# Substitutions in an antibody Fv modelled against a HicB family protein

The target was a bacterial protein of the HicB family, or possibly a single domain of one.

Target sequence: MMRYRGYEARVEPDPRAGILHGEVVGIRDVITFQAESADQIEQAFHDSVDYYLGFCRRRGEHPETPGQ

The starting binder was an antibody Fv with a heavy chain (HC) and a light chain (LC), each numbered sequentially rather than by an antibody convention.

Starting binder: VH: QVQLVQSGAEVKKPGASVKVSCKASGYTFTSQYSHWVRQAPGQGLEWMGTINHFLGETNYAQKFQGRVSMTRDTSTSTVYMELSSLRYEDTAVYYCARLRHFQVNKYVIFPFGGFAYWGQGTLVTVSS VL: QSVLTQPASVSGSPGQSITISCTGTSSDSRDLYYVSWYQQHPGKAPKLMIYEVNQRASGVSSRFSGSKSGNTASLTISGLQAEDEADYYCFSNPGRYLWVFGGGTKLTVL

Modelled complex:
């Protein structure tokens, strides 16, 4: 399981499509990402968390803190 | 252009099951979620559940737990909703719907954008 | 049972502005983070009007706008026209896979 800025994600391969699918876990929002390689999926995870945090900040909303 | 085409109207007896299909075109099927929403005559919209096309994972509204089953067939770009043990109050129009994609970059798609794409609806009538 | 409360009906005259409210049943402001609004004419599928609280969907008139304050989201329609007569629903995600519509508001243009 990948970790970034206090968030965790799980990744599953899709052998039919040749892609990796990821999902941030432990929060109420559904945040997903996908990529074609292990290097790209880690960057996609980081991008998804960074965008989520920026989205919350721009709207004046507090992001959900996983697990706590 | 994204299009969602549903199967035709059905008439069922109480206690039977119904299976509604929704065929999608114009997007990569396996990286999407499909949702099912119903509307009884003269009533509001009711969210039933969702299926992840890639993982096949489902999440159902508590009201439908144990009676609803959502599946997909990636080879035909089709999702299915099956509702069992039908009652008279299950008479409704059943819609499949898909969220607007918000694409942050090549790899990140956020499902925040509301239901931009709807099937035409499938009337299911439960009567004796 | 909806966790998003809307008035059952609202009315206005052509040319006026009206606002339809959507109130979360809890005090958790996250209930309304991603509110979207749908217009539905009789016999038709719902049409997305507003997403992410205040973003207009493609092809939607600038007469429609959305906002949020505290635990209430609002859809405002300015310059009312006869074609705006429809049912309106808010929608949000108050929990993971807990997606819910408000009860709906019938708008009458008098």
């Amino acid at each position: 399981m990948m970790r970034y800025r206090g968030y965790e994600a799980r990744v599953e391969p899709d052998p039919r499509a040749g892609i990796l699918h990821g999902e941030v876990v432990g929060i109420r929002d559904v945040i997903t990402f996908q990529a074609e390689s292990a290097d790209q999926i880690e960057q996609a995870f980081h991008d998804s968390v960074d965008y989520y945090l920026g989205f919350c900040r721009r709207r004046g909303e507090h992001p959900e803190t996983p697990g706590q | 252009q994204v299009q969602l085409v549903q199967s035709g109207a059905e008439v069922k007896k109480p206690g039977a099951s119904v299976k509604v299909s929704c065929k999608a075109s114009g997007y990569t099927f396996t990286s999407q979620y499909s949702h099912w929403v119903r509307q009884a005559p003269g009533q509001g919209l009711e969210w039933m559940g969702t299926i992840n096309h890639f993982l096949g994972e489902t999440n159902y509204a508590q009201k439908f737990q144990g009676r609803v089953s959502m599946t997909r067939d990636t080879s035909t770009s089709t999702v299915y909703m099956e509702l069992s043990s039908l009652r008279y109050e299950d008479t409704a129009v059943y819609y499949c719907a898909r969220l607007r994609h918000f694409q942050v970059n090549k790899y990140v798609i956020f499902p925040f954008g509301g239901f931009a794409y709807w099937g035409q609806g499938t009337l299911v009538t439960v009567s004796s | 049972q909806s966790v998003l409360t809307q008035p059952a009906s609202v009315s206005g005259s052509p040319g006026q502005s009206i606002t339809i409210s959507c109130t979360g049943t809890s005090s958790d402001s996250r209930d309304l983070y991603y509110v979207s609004w749908y217009q539905q004419h009789p016999g038709k599928a719902p049409k997305l009007m507003i997403y992410e609280v205040n973003q207009r969907a493609s092809g939607v008139s600038s007469r429609f706008s959305g906002s949020k304050s505290g635990n209430t989201a609002s859809l405002t329609i300015s310059g009312l026209q006869a074609e705006d007569e429809a049912d309106y629903y808010c929608f949000s995600n108050p929990g993971r896979y807990l997606w819910v519509f408000g009860g709906g508001t019938k708008l009458t243009v008098l």

The site on the target spanned strands (including Arg10, His21, Glu23 and Ile31 to Ala35), loops (including Arg28 to Val30) and a helical surface bearing Tyr51, Tyr52 and Phe55. Nothing was measured: all structures and outcomes here were computed predictions.

Each design was built from, and compared with, the best so far, called the working design. At first this was the starting Fv, which the model could not place on the target with confidence.

## Design 1: LC Ser29Asn + LC Arg30Ser

In the prediction, this CDR-L1 pair had no appreciable effect on binding. LC Asn29 found no stable partner, and LC Ser30 only grazed target Arg28. Removing a positive charge near that arginine brought no evident benefit, and the starting Fv was retained.

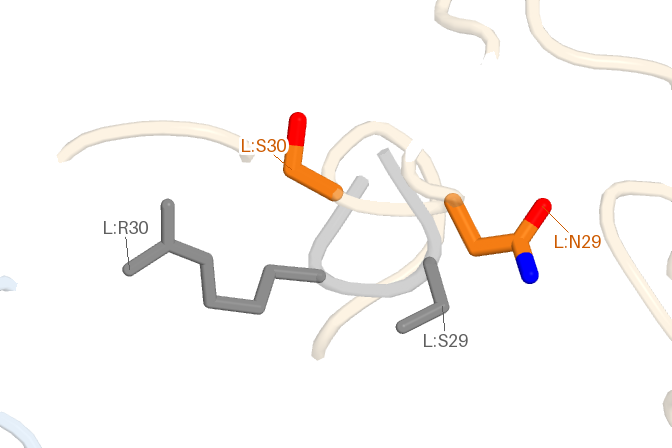
LC Ser29Asn + LC Arg30Ser, with the old binder superposed on the new pose, old side chains gray and new ones orange; target residues, blue in other close-ups, are too distant to appear. Each close-up shows one of several predicted models, with close polar atoms joined by dashes; the text counts only contacts that most of the models share.

## Design 2: HC Tyr33Trp

HC Tyr33Trp was expected to leave binding much as it was. The larger CDR-H1 ring rested against target Val30, but this hydrophobic contact was apparently insufficient. The tyrosine stayed.

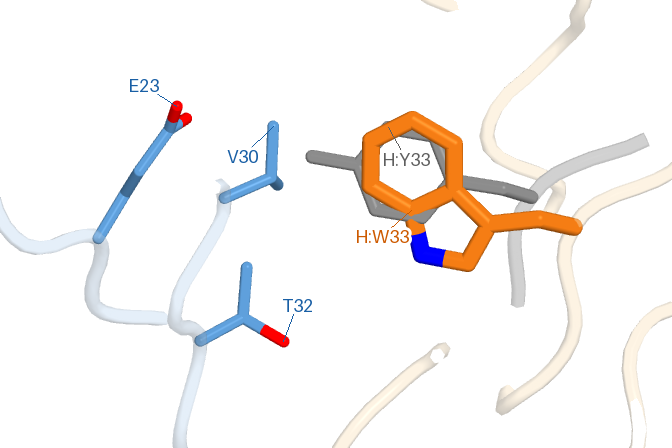
HC Tyr33Trp with target Glu23, Val30 and Thr32.

## Design 3: HC Phe54Tyr

A look at HC Phe54Tyr showed little movement in predicted binding. It added a hydroxyl to a CDR-H2 ring, but the placement of the Fv remained uncertain, and the substitution was dropped.

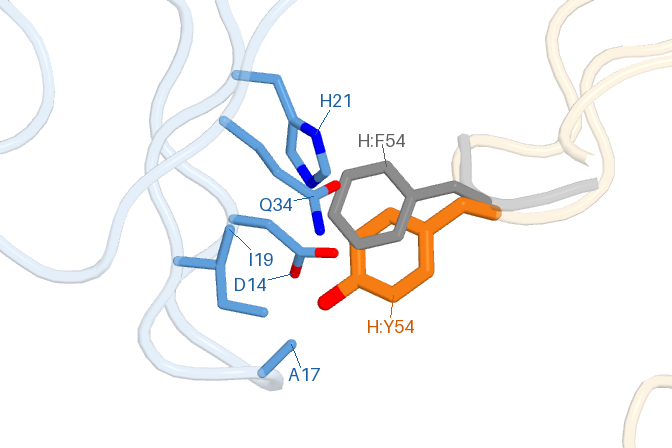
HC Phe54Tyr with target Asp14, Ala17, Ile19, His21 and Gln34, the old binder superposed on the new pose.

## Design 4: LC Tyr33Phe + LC Arg96Asn

Predicted affinity for this variant stayed about the same. CDR-L1 lost a hydroxyl and CDR-L3 a positive charge, with no reliable pose from which to read contacts. Neither substitution was kept.

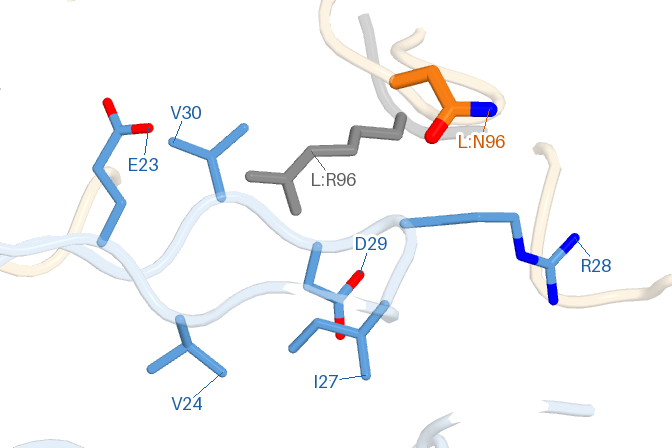
LC Arg96Asn with target Glu23, Val24 and Ile27 to Val30.

## Design 5: HC Ile109Phe

According to the model, HC Ile109Phe left binding essentially unchanged. The new CDR-H3 ring merely brushed target Thr32 and Gln34, suggesting that the added bulk found little to pack against. Isoleucine was retained.

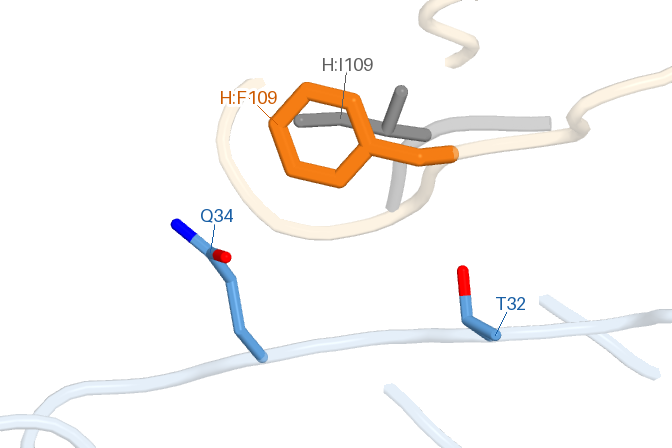
HC Ile109Phe with target Thr32 and Gln34.

## Design 6: LC Tyr34Asp + LC Pro94Arg

Computed binding by this variant resembled that of the working design. An acid in CDR-L1 and a base in CDR-L3 left the pose unresolved, and both were set aside.

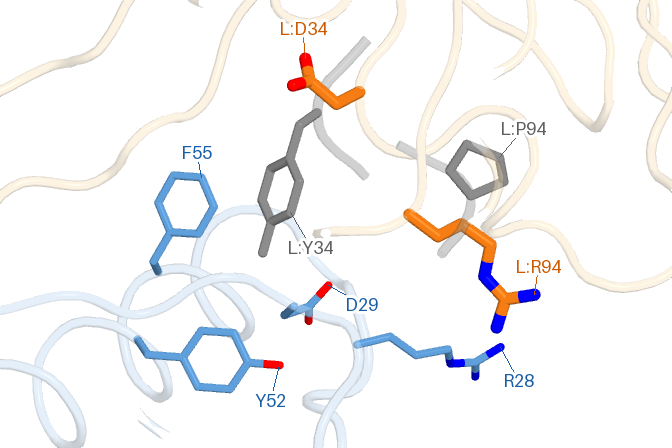
LC Tyr34Asp + LC Pro94Arg with target Arg28, Asp29, Tyr52 and Phe55.

## Design 7: LC Asn54Gln

LC Asn54Gln had no clear effect on predicted binding. The CDR-L2 amide gained a methylene of reach but made no lasting contact with the target, and it was not adopted.

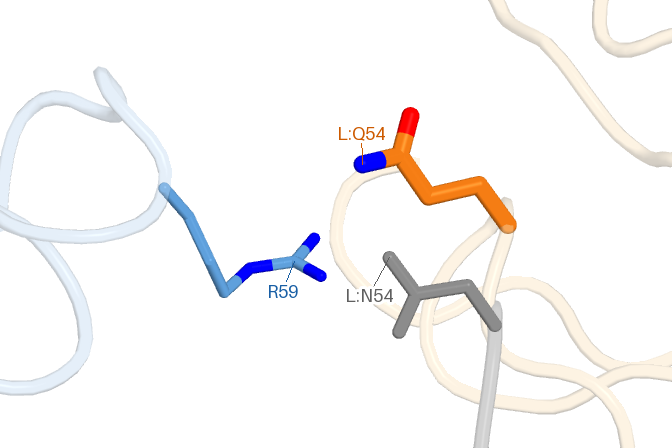
LC Asn54Gln with target Arg59.

## Design 8: LC Arg96His

LC Arg96His was expected to leave binding roughly as it stood. Like asparagine before it, the shorter, largely neutral side chain in CDR-L3 yielded no trustworthy pose. The arginine remained.

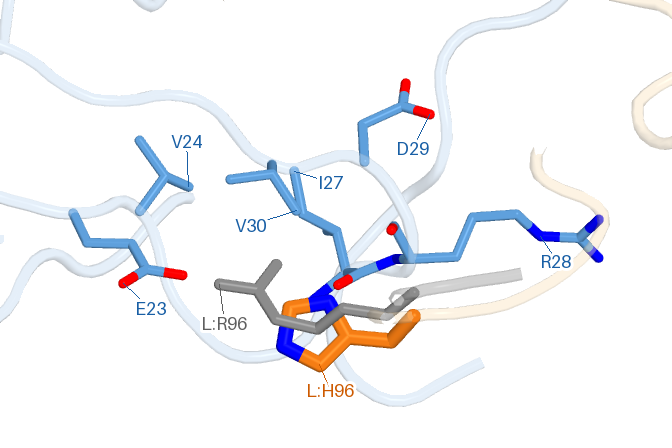
LC Arg96His with target Glu23, Val24 and Ile27 to Val30.

## Design 9: HC Phe102Leu + LC Asn93Ser

On inspection, this pair scarcely shifted predicted binding. It shrank side chains in CDR-H3 and CDR-L3, but no dependable contacts could be assigned. The starting Fv was still the working design.

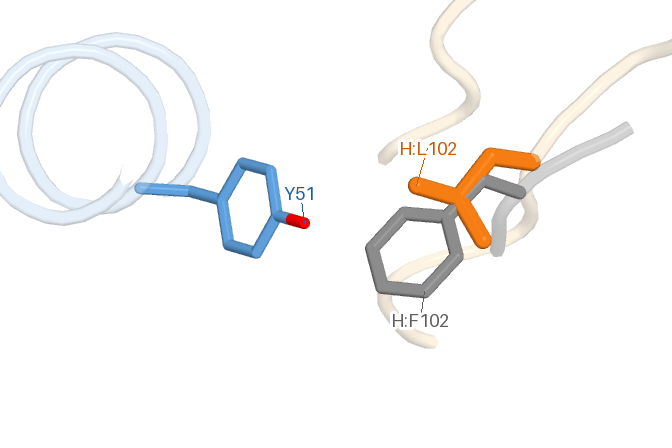
HC Phe102Leu with target Tyr51.

## Design 10: HC Leu55Phe + LC Tyr34Arg

Predicted affinity for this variant rose sharply, and the Fv now took up a defined pose. In CDR-H2, HC Phe55 lay against target Arg10, Glu12 and His21. A flat ring can cover both a histidine and the aliphatic stems of charged residues on a strand surface.

In CDR-L1, LC Arg34 packed against target Asp29 and formed salt bridges with Asp29 and Glu61, despite the like charge of target Arg59 nearby. These acidic neighbours plausibly suited arginine better than the original tyrosine or the aspartate of design 6. Neither substitution was tested alone, so the credit belonged to the pair. This variant became the working design.

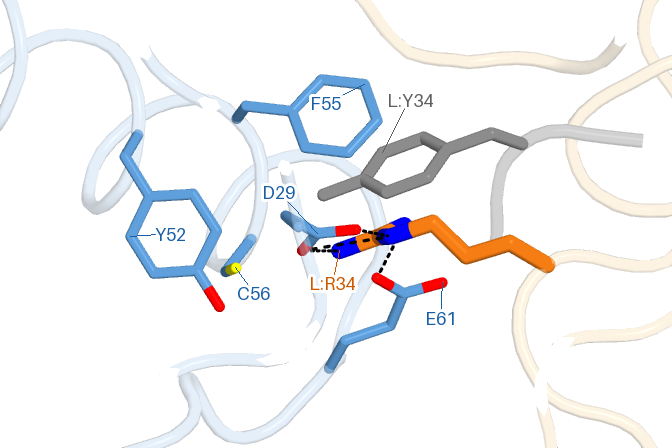
LC Tyr34Arg with target Asp29, Tyr52, Phe55, Cys56 and Glu61.

## Design 11: HC Phe54Asn + HC Val104Trp

The model indicated that this pair weakened the interface. HC Phe54 had covered target Glu12, Asp14 and His21, whereas the smaller asparagine reached only His21. In CDR-H3, HC Trp104 kept the valine's contact with target Tyr51 and added target Phe55.

Elsewhere, HC Ile109 gained a backbone hydrogen bond to target Thr32, but hydrogen bonds were lost from HC Thr30 to target Gln34, HC Ser31 to target Thr32, and HC Asn105 to target Asp47. Either lost ring coverage or a shift caused by the bulky tryptophan might have been responsible. Design 10 was retained.

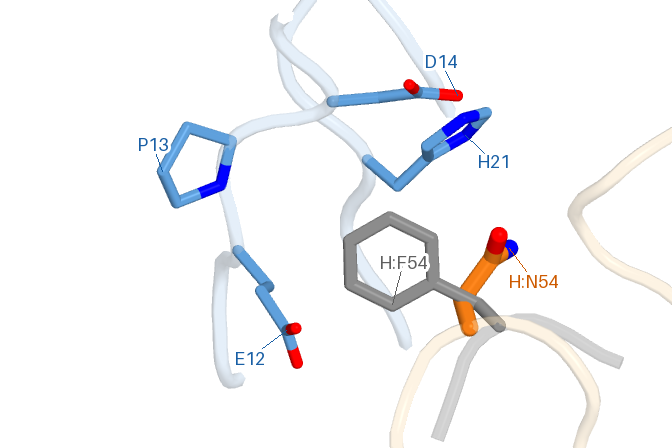
HC Phe54Asn with target Glu12, Pro13, Asp14 and His21.

## Design 12: HC Tyr107Met + LC Arg30Tyr

Modelled binding by this variant trailed that of the working design. HC Tyr107, in CDR-H3, had paired backbone to backbone with target Gln34, packed against Gln34, Ala35, Gln40 and Ala44, and hydrogen-bonded to Gln40. Methionine only skimmed target Thr32, Phe33 and Ala44, and the hydrogen bonds lost in design 11 disappeared again.

LC Arg30 had merely grazed target Arg28, and its replacement made no consistent contact. The loss of HC Tyr107, whose ring may have steadied the loop, was therefore the likelier cause, although it was not isolated. Both substitutions were discarded.

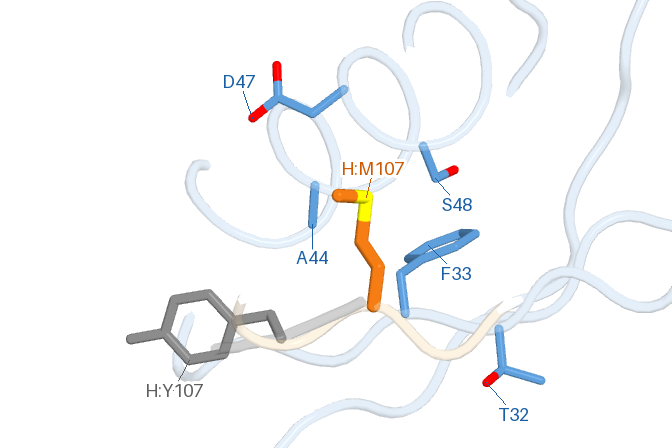
HC Tyr107Met with target Thr32, Phe33, Ala44, Asp47 and Ser48, the old binder superposed on the new pose.

## Design 13: HC Leu99Tyr

HC Leu99Tyr weakened predicted binding. The leucine, at the base of CDR-H3, had lightly touched target Val30, while the tyrosine held no contact. HC Phe102 left target Tyr51, and HC Phe112 gained target Asp29. These small changes did not clearly explain the result, though the larger ring may have disturbed the loop. Leucine stayed.

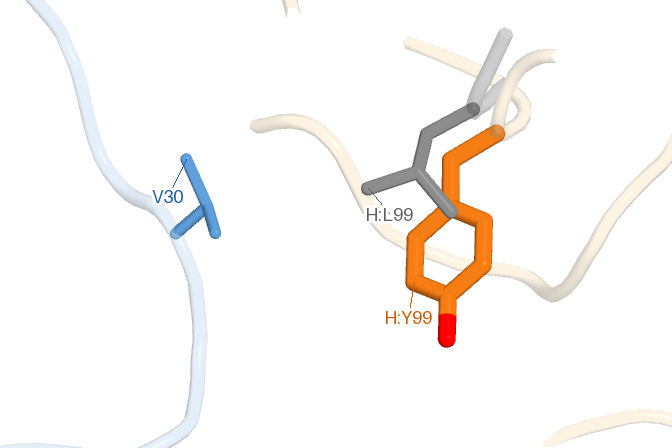
HC Leu99Tyr with target Val30.

## Design 14: HC Tyr33Leu + HC Phe110Asn

This pair was expected to weaken binding. HC Tyr33 had hydrogen-bonded to target Glu23 and packed against Glu23 and Val30; leucine, lacking a hydroxyl, kept only a glancing contact with Val30. In CDR-H3, HC Phe110 had nestled among target Ile31, Tyr51 and Tyr52, whereas the polar asparagine retained only Tyr51.

The hydrogen bonds from HC Thr30, Ser31 and Asn105 were lost too, and new packing by HC Phe55, Val108 and Phe112 evidently did not compensate. Either ring could have mattered, and both were kept.

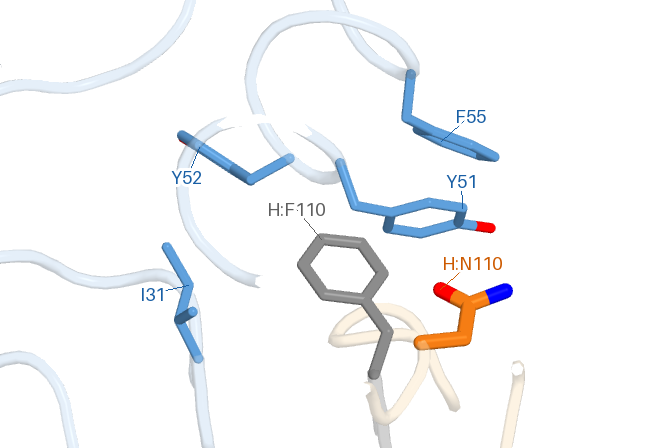
HC Phe110Asn with target Ile31, Tyr51, Tyr52 and Phe55.

## Design 15: HC Pro111His

Examination of HC Pro111His showed a large improvement in predicted binding. The CDR-H3 proline had simply packed against target Val30. Histidine preserved that contact, added a hydrogen bond between its backbone and that of Val30, and both packed against and hydrogen-bonded to target Thr32. Proline has no backbone NH, so replacing it probably let the loop pair further along the target's strand.

HC Phe112 also gained packing against target Asp29 and Tyr52, and HC Asn105 against Tyr51. The hydrogen bonds from HC Thr30 and Ser31 and the packing of HC Phe102 were lost, suggesting that they were dispensable. This variant became the working design.

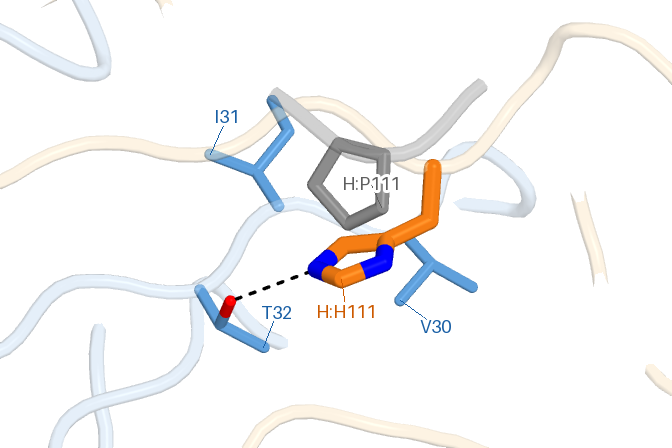
HC Pro111His with target Val30, Ile31 and Thr32.

## The final design

Design 15 was the best overall, carrying HC Leu55Phe + HC Pro111His + LC Tyr34Arg. Its interface was modelled with confidence, and its predicted binding far exceeded that of the starting Fv.

Final binder: VH: QVQLVQSGAEVKKPGASVKVSCKASGYTFTSQYSHWVRQAPGQGLEWMGTINHFFGETNYAQKFQGRVSMTRDTSTSTVYMELSSLRYEDTAVYYCARLRHFQVNKYVIFHFGGFAYWGQGTLVTVSS VL: QSVLTQPASVSGSPGQSITISCTGTSSDSRDLYRVSWYQQHPGKAPKLMIYEVNQRASGVSSRFSGSKSGNTASLTISGLQAEDEADYYCFSNPGRYLWVFGGGTKLTVL

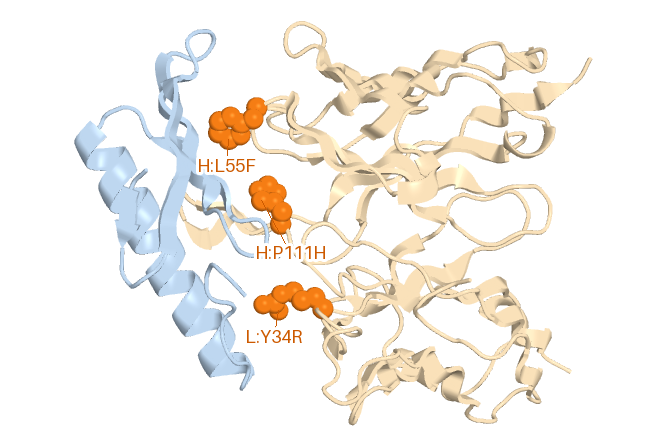
The final complex, with the target pale blue, the binder pale orange and the side chains that differ from the start as orange spheres.

## What the predictions favored

The predictions favored a CDR-H3 lying along the target like an extra strand, with HC Tyr107, Ile109 and His111 pairing through their backbones with target Gln34, Thr32 and Val30. At HC 111, histidine supplied both a backbone NH and a polar partner for Thr32, and was the only substitution shown to help on its own. Between and beyond these residues, the rings of HC Phe110 and Phe112 covered the hydrophobic patch of target Ile31, Tyr52 and Phe55.

On one flank, the favored design had aromatic residues at HC 54 and 55 over target Glu12 and His21, with HC Tyr33 and Asn52 hydrogen-bonding to target Glu23 and HC Glu57 pairing with target Arg10. On the other, it had a long, positive side chain at LC 34 for target Asp29 and Glu61.

The predictions argued against proline at HC 111, tyrosine at HC 99 and, less certainly because they were tested in pairs, non-aromatic replacements at HC 33, 54, 107 and 110. The neutral substitutions were all made in an Fv that lacked a settled pose, so they said little about what the final interface would tolerate.